Side-chain swaps in a minibinder against a RuvABC endonuclease subunit

The target is the Holliday junction resolvasome RuvABC endonuclease subunit from Lactobacillales: MKLIAFDQSTTCTGYCVMEMDSMKIVESDVFKPKGPTNDRIRKTVKKCIRLCDDHQPTFVFIEGIQVQRNPKVYEVLAKLQGTLEICLEEKGYIVNVVKASEWRKLVGIKTVGRSNLKREAMNMVAEIYQLDVPEDECEAILFARAFAKGDD

The starting binder has 94 residues: SLLAELQAKIRQLAKELMKALLAMMDNGIQEDKHKEAVKKAEELKFYFKEALEVTGRSMDDVPEAEKNYNAFKNEKSLSGLKDFIIKVVEVKKQ

Predicted structure:
């Protein structure tokens, strides 16, 4: 059984496909679409749907939007989240919207401050998987790991 | 088949419990919501046990499921509920 976690945005989406029993990474990467904002949203949603169709996950997790300083950024991210959620649900996937604070709690991350959180995520992925990958990919891996089954 | 019907029931209950888990993480654990979730978790555990029996297994082969269920039921452990849902959502054939 597999799950997919998406740390989606319009400029860089980290994702991880993970086996639920072993917590092995089946596929992880970052996706960086080009073009105007609405084109980037379409490309991101299509990529996420293709990943789900290719892997047939039992659960899909997408990051819940956080409060944004810029209202236009909030509007754009809300559009992406809503489109992704509805499109995946209509295809029959179990979609869960998860705040970053929620999955960080489940993996035991208590660090505060954005730069410290990024560094901790990269350190944890390097320690667990011996991977040196971009921070958005590391966060997607830990996001997936929060919901994958393993011995604690 | 019987196993397919049990798996469908398990997956539906797992969906509902995952949403309840996330809601309790956001809003805190209210007593009425905890009681509702325990009732659903008990129903999920029942169908999981029946699905195990169809494949020639018992709850003793998966002791983590009972441990995690009890952690949620008795101690309101949200990590226990999460681990329970993930452990029981799919019954593997041998």
């Amino acid at each position: 059984m597999k799950l997919i976690a998406f740390d989606q945005s319009t400029t860089c989406t980290g994702y991880c496909v993970m086996e639920m029993d072993s917590m092995k990474i089946v596929e992880s990467d970052v996706f960086k679409p080009k073009g105007p904002t609405n084109d980037r949203i379409r490309k991101t949603v299509k990529k996420c749907i293709r990943l789900c169709d290719d892997h047939q996950p039992t659960f899909v997790f997408i990051e819940g939007i956080q409060v944004q300083r810029n209202p236009k950024v909030y509007e754009v991210l809300a559009k992406l989240q809503g489109t992704l959620e509805i499109c995946l649900e209509e295809k029959g996937y179990i979609v869960n919207v998860v705040k970053a604070s929620e999955w960080r709690k489940l993996v035991g991350i208590k660090t505060v401050g954005r730069s410290n959180l990024k560094r901790e995520a990269m350190n944890m992925v390097a320690e667990i998987y011996q991977l040196d990958v971009p921070e958005d990919e590391c966060e997607a891996i830990l996001f997936a790991r929060a919901f994958a089954k393993g011995d604690d | 088949s019987l196993l397919a019907e049990l798996q469908a029931k398990i997956r539906q209950l797992a969906k509902e419990l995952m949403k309840a888990l996330l809601a309790m993480m956001d809003n805190g654990i209210q007593e009425d919501k905890h009681k509702e979730a325990v009732k659903k978790a008990e129903e999920l555990k029942f169908y999981f046990k029946e699905a195990l029996e169809v494949t020639g297994r018992s709850m003793d082969d998966v002791p983590e499921a009972e441990k995690n269920y009890n952690a949620f039921k008795n101690e309101k452990s949200l990590s226990g509920l999460k681990d329970f849902i993930i452990k029981v959502v799919e019954v593997k054939k041998q």

The site spans target strands bearing F59, F61, I94 and N96, helices bearing E102, L106 and F147, and neighbouring loops. The binder meets it with K15, M18, L22, M25 and D26 on helix 1, and K82, I86, V89, E90 and K92 on helix 4. All structures and outcomes here are computed, and none is measured. Each variant is made from the incumbent, the best design so far, and compared with it.

(1) D83Y and V89I alter helix 4, where D83 grazes target K149 and V89 rests on target M1 and F59. Under these swaps, predicted binding is worse, and the starting design stays. The variant cannot be placed reliably on the target, so contacts cannot explain the decline.

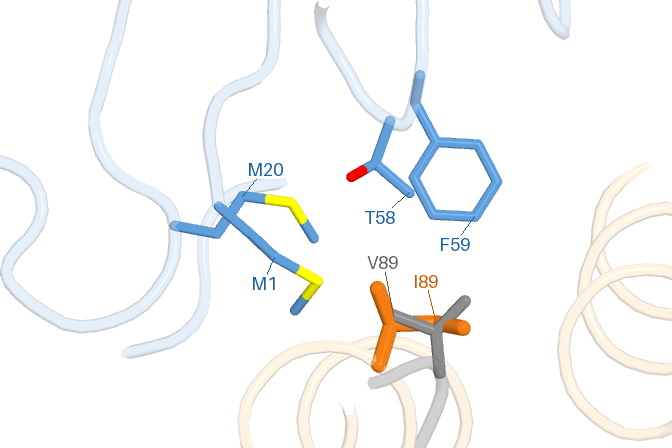
V89I laid onto the earlier design's pose, with the old side chain gray, the new one orange and target M1, M20, T58 and F59 blue. Here and below, any dashes link polar atoms that lie close in one sampled model; only those that persist from model to model count as bonds in the text.

(2) K19D reverses the charge of a helix 1 residue that only brushes target N96. In silico, affinity improves greatly, and the variant becomes the incumbent. D19 hydrogen-bonds to N96, while binder K15 gains a salt bridge to target E89 and a hydrogen bond to the backbone of target V95. The shorter, acidic side chain may both suit N96 and help its neighbour settle against the strand.

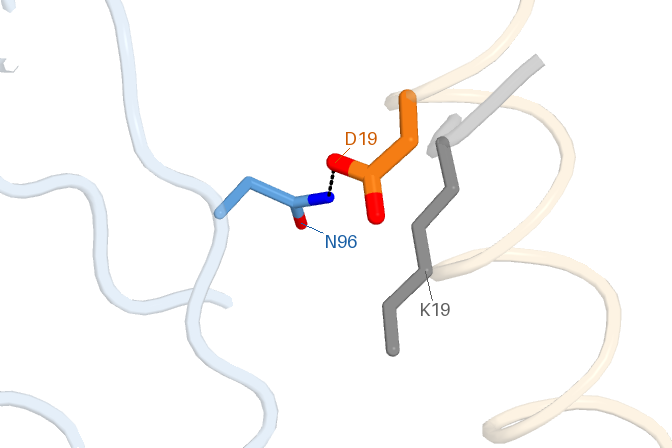
K19D beside target N96.

(3) R11K changes a helix 1 residue lying against target I94, and V89M a helix 4 residue against target M1, T58 and F59. The variant should bind far less tightly than the incumbent and is dropped. The binder shifts: K11 scarcely reaches I94, M89 keeps only F59, and binder K15 loses its bridge to target E89. Either swap could have unseated it.

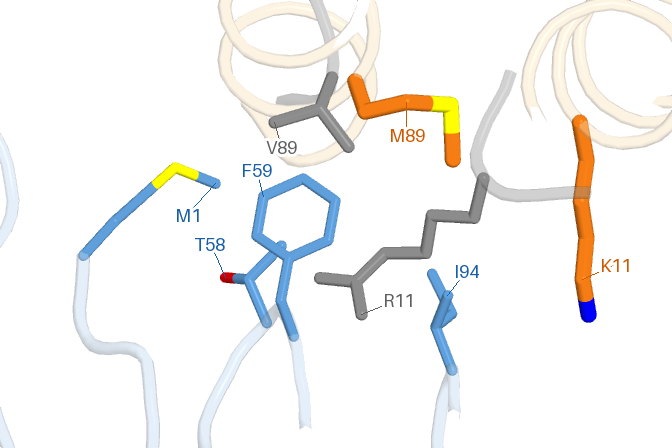
V89M and R11K with target M1, T58, F59 and I94.

(4) K15H and D19Y replace the helix 1 lysine that engages target E89, I94, V95 and N96, and the aspartate bonded to N96. The pair is predicted to be strongly detrimental to binding and is not kept. H15 touches I94 and bonds to N96, and Y19 bonds to the backbone of target V97, but the salt bridge is gone. The new bonds apparently cannot replace the old network.

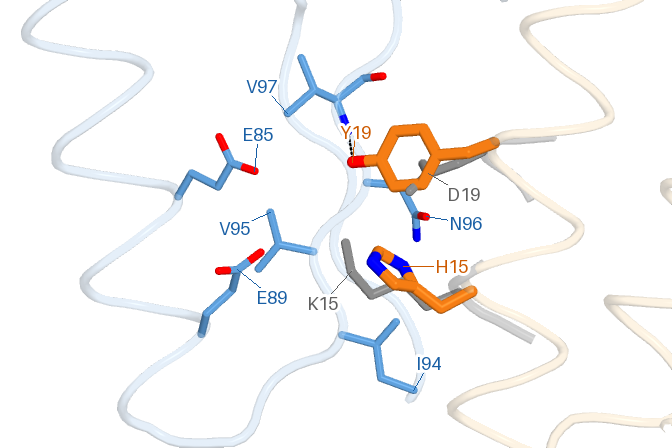
K15H and D19Y with target E85, E89 and I94 to V97.

(5) K15T removes the same lysine, while L22Y replaces a helix 1 leucine nestled against target V98, E102 and F147. This form is expected to grip the target far less tightly, so the incumbent stands. No dependable arrangement of the complex emerges. Lost charge at 15 and added bulk at 22 are both plausible causes.

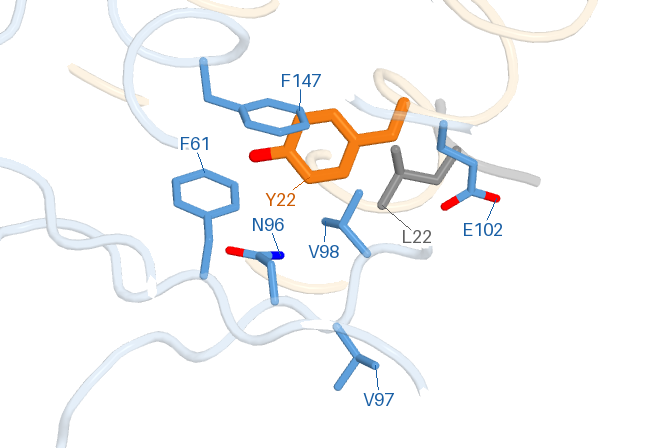
L22Y among target F61, N96, V98, E102 and F147.

(6) L22R alone puts a long, charged side chain in place of that leucine beside target V98, E102 and F147. With this swap, the complex is predicted to form far less readily, and leucine stays. The binder's placement is again uncertain. Although E102 offers an opposite charge, the cost of burying arginine near V98 and F147 probably outweighs any attraction.

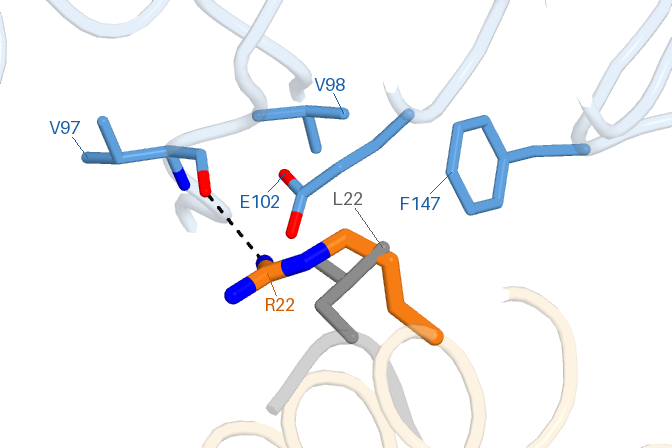
L22R among target V97, V98, E102 and F147.

(7) D26V removes a helix 1 aspartate that forms a salt bridge with target K99 but also presses against the like-charged target E102. Under D26V, modelled binding is better, and the swap is carried forward. In a shifted pose, V26 contacts target E102, K105 and L106, with a backbone hydrogen bond to K105, and binder K15 gains a bridge to target E85. Relief of repulsion and added packing seem to repay the loss of the K99 bridge.

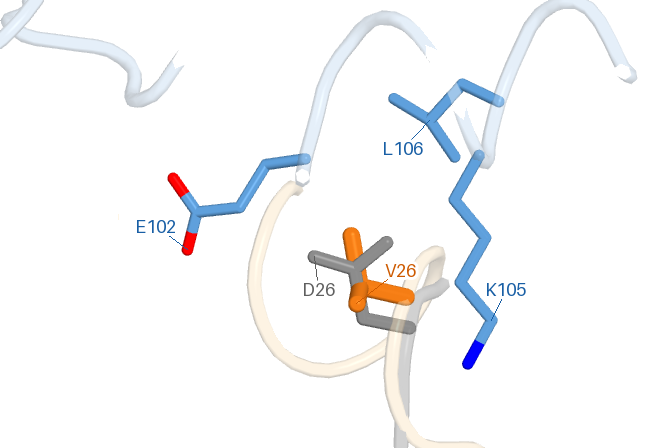
D26V with target E102, K105 and L106, the old binder laid onto the new pose.

(8) K15E reverses the helix 1 charge now paired with target E85 and E89, and S79H replaces a helix 4 serine that skims target D151. Computed affinity declines sharply, and the incumbent is retained. H79 leans on D151, while E15 keeps a backbone bond to target N96 but sits close to both glutamates. Repulsion in place of attraction is the likeliest cause, though the swaps are not tested separately.

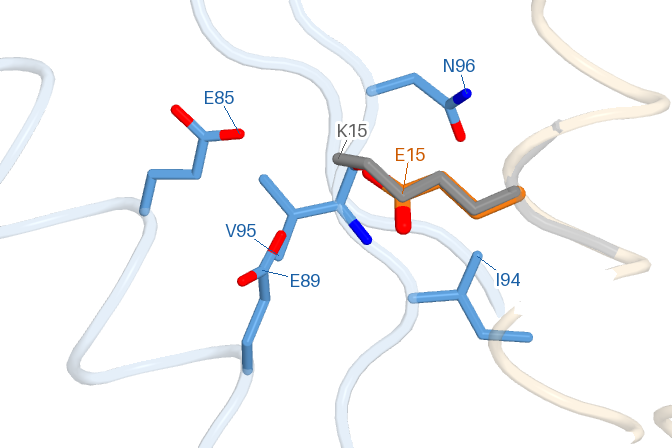
K15E with target E85, E89, I94, V95 and N96.

(9) M18N changes a helix 1 methionine lying on target F59, F61 and N96, and E90N a helix 4 glutamate touching target M1. The variant is expected to bind about as well as the incumbent, which stays. N18 gives up F61 but reaches target F147 and hydrogen-bonds to N96, and N90 still touches M1. The polar bond may offset the lost hydrophobic contact.

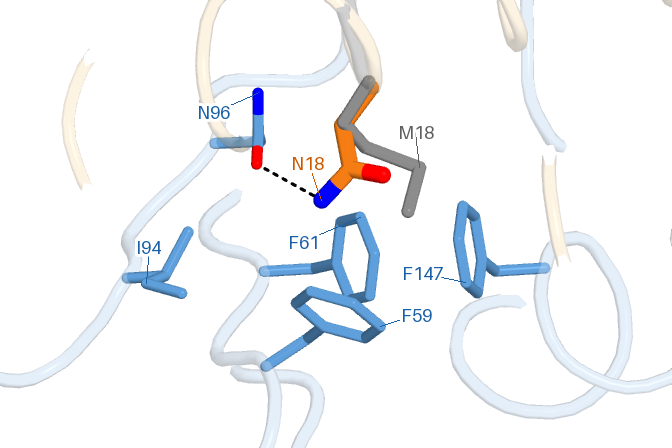
M18N with target F59, F61, I94, N96 and F147.

(10) A14F enlarges a helix 1 alanine in faint contact with target I94, and L78Y alters a helix 4 leucine with no lasting target contact. Together they are predicted to be highly detrimental to binding, and both are discarded. F14 meets I94 and Y78 finds no steady partner, while binder K15 loses its hydrogen bonds to target V95 and N96. The ring at 14 may wedge helix 1 off the strand, although Y78 could also disturb the binder's fold.

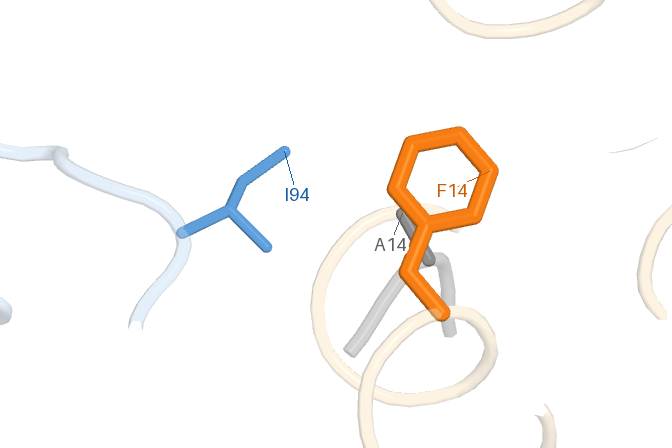
A14F beside target I94.

(11) R11F and M25V both fall on helix 1, where R11 lies along target G92 and I94 and M25 meets target L106. The modelled grip of this form is much weaker, and it is set aside. F11 retains I94 and V25 touches target K105 and L106, but binder K15 and D19 lose their bonds to target N96. Disruption along that strand may account for the result, whichever swap causes it.

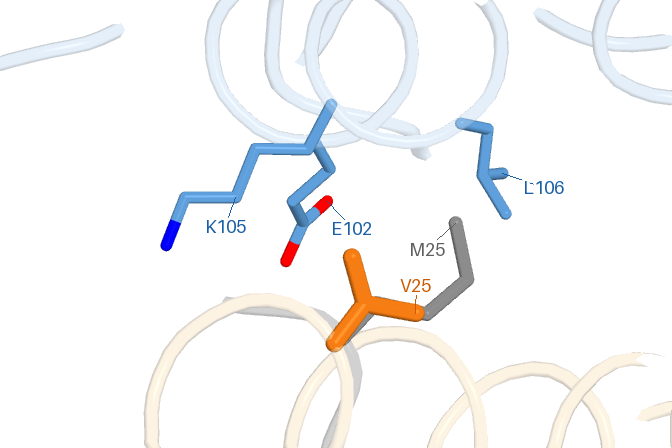
M25V with target E102, K105 and L106, the old binder laid onto the new pose.

(12) K15N removes the helix 1 lysine bridging target E85 and E89, and V26Y enlarges the valine beside target E102, K105 and L106. If the binder undergoes both swaps, its complex is expected to form much less readily, so neither is kept. There is no trustworthy structure to inspect. Asparagine cannot form salt bridges, and tyrosine may crowd the target helix.

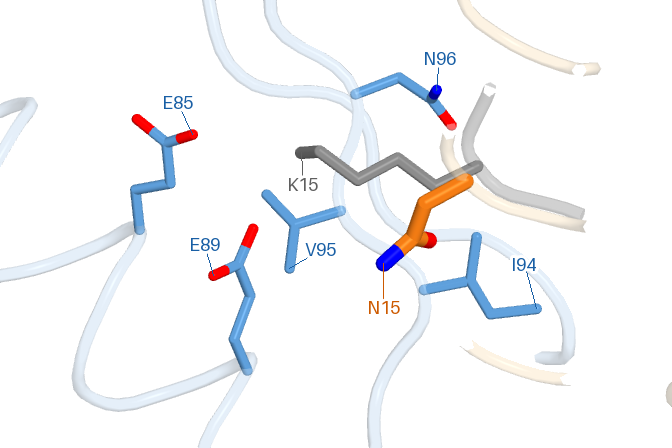
K15N with target E85, E89, I94, V95 and N96.

(13) L22I reshapes the helix 1 residue against target V98, E102 and F147, and K82R replaces a helix 4 lysine bonded to the backbone of target F147 and K149. Under these swaps, predicted binding is better, and both enter the incumbent. I22 keeps only F147. R82 forms a salt bridge with target D21, bonds to the backbone of target A148 and lies along target K149 and G150. The gain could reflect either the shape of isoleucine or the reach of arginine.

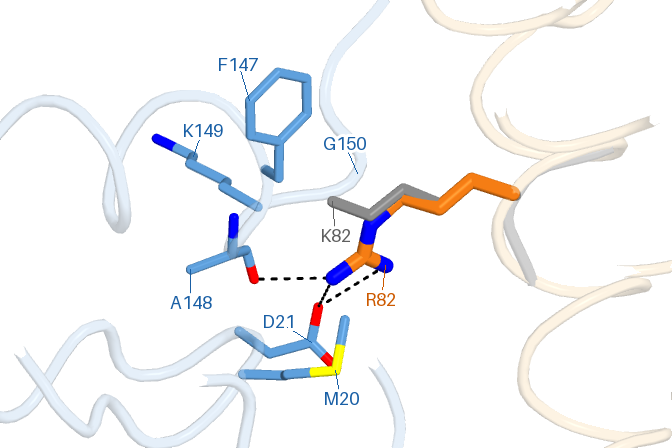
K82R with target M20, D21 and F147 to G150.

(14) A23F changes a helix 1 alanine that has no regular target partner, while R82K restores lysine in place of the arginine paired with target D21. In silico, affinity is on par with the incumbent, which is retained. F23 also lacks a steady contact, and K82 returns to the backbone of target F147 and K149. Unless F23 masks a loss, the D21 bridge seems to add little, which points tentatively to I22 for the preceding gain.

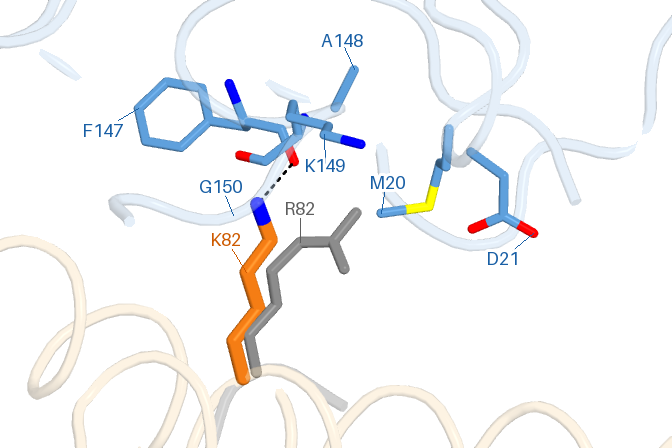
R82K with target M20, D21 and F147 to G150.

(15) I85L and K92M lie on helix 4, where I85 sits against target F59 and K92 by now makes no persistent target contact. The variant is predicted to bind more tightly and becomes the incumbent. L85 still meets F59, and M92 remains unengaged. Elsewhere, binder I22 reaches target F61, binder I86 meets target T58, and binder E90 hydrogen-bonds to T58. A subtle reseating of the helices may be responsible, but neither swap can be credited alone.

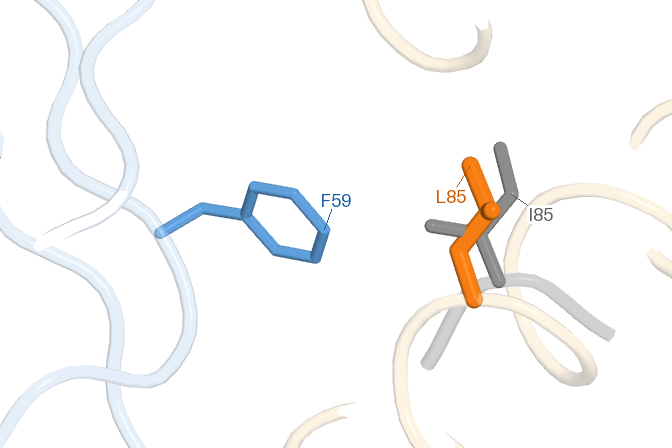
I85L beside target F59.

(16) R82F puts an aromatic ring in place of the helix 4 arginine that engages target D21 and the backbone of target F147 and A148. The swap is computed to be roughly neutral for binding, and arginine stays. F82 lies against target M20, F147 and K149, while some packing elsewhere lapses, including that of binder I22 on target F61. Nonpolar contact appears able to stand in for polar bonds here.

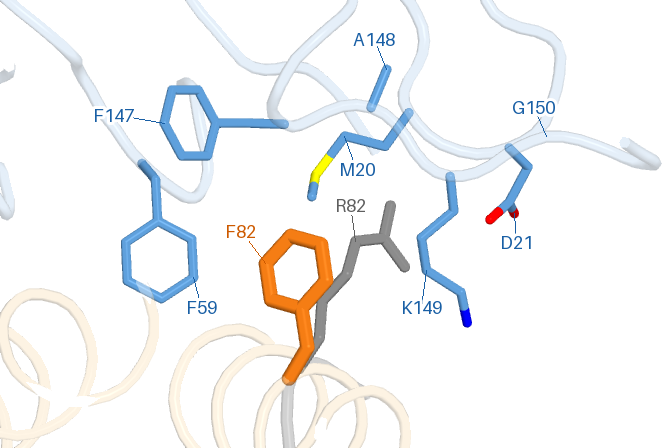
R82F with target M20, D21, F59 and F147 to G150.

The best design overall is variant 15, carrying K19D, D26V, L22I, K82R, I85L and K92M. Its interface is modelled with confidence, and it is predicted to bind far better than the start. Its sequence is: SLLAELQAKIRQLAKELMDALIAMMVNGIQEDKHKEAVKKAEELKFYFKEALEVTGRSMDDVPEAEKNYNAFKNEKSLSGLRDFLIKVVEVMKQ

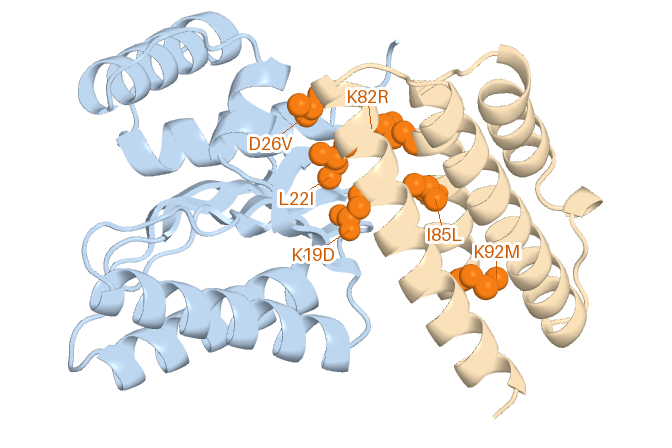
The final complex, with the target pale blue, the binder pale orange and side chains that differ from the start as orange spheres.

Against this target, the predictions favor a polar anchor on helix 1: lysine at 15 for target E85, E89 and the V95 backbone, and aspartate at 19 for target N96. K19D alone gives a large predicted gain, and every variant replacing K15 fares far worse, though each carries a second swap. Further along, they favor modest aliphatic side chains, with isoleucine at 22 against target F61 and F147, and valine at 26 against target E102 and L106. On helix 4, the favored design covers target M1, M20, T58 and F59 with L85, I86 and V89, supported by the hydrogen bond from E90. Binder position 82 accepts arginine, lysine or phenylalanine, and position 18 appears to tolerate asparagine.

The predictions argue against arginine at binder position 22 and against acidic residues facing the target's glutamates at 15 or 26. Less certainly, because the evidence comes from paired swaps, they disfavor aromatic rings at 14, 19, 22 and 26, and the replacements tried for binder R11, M25 and V89.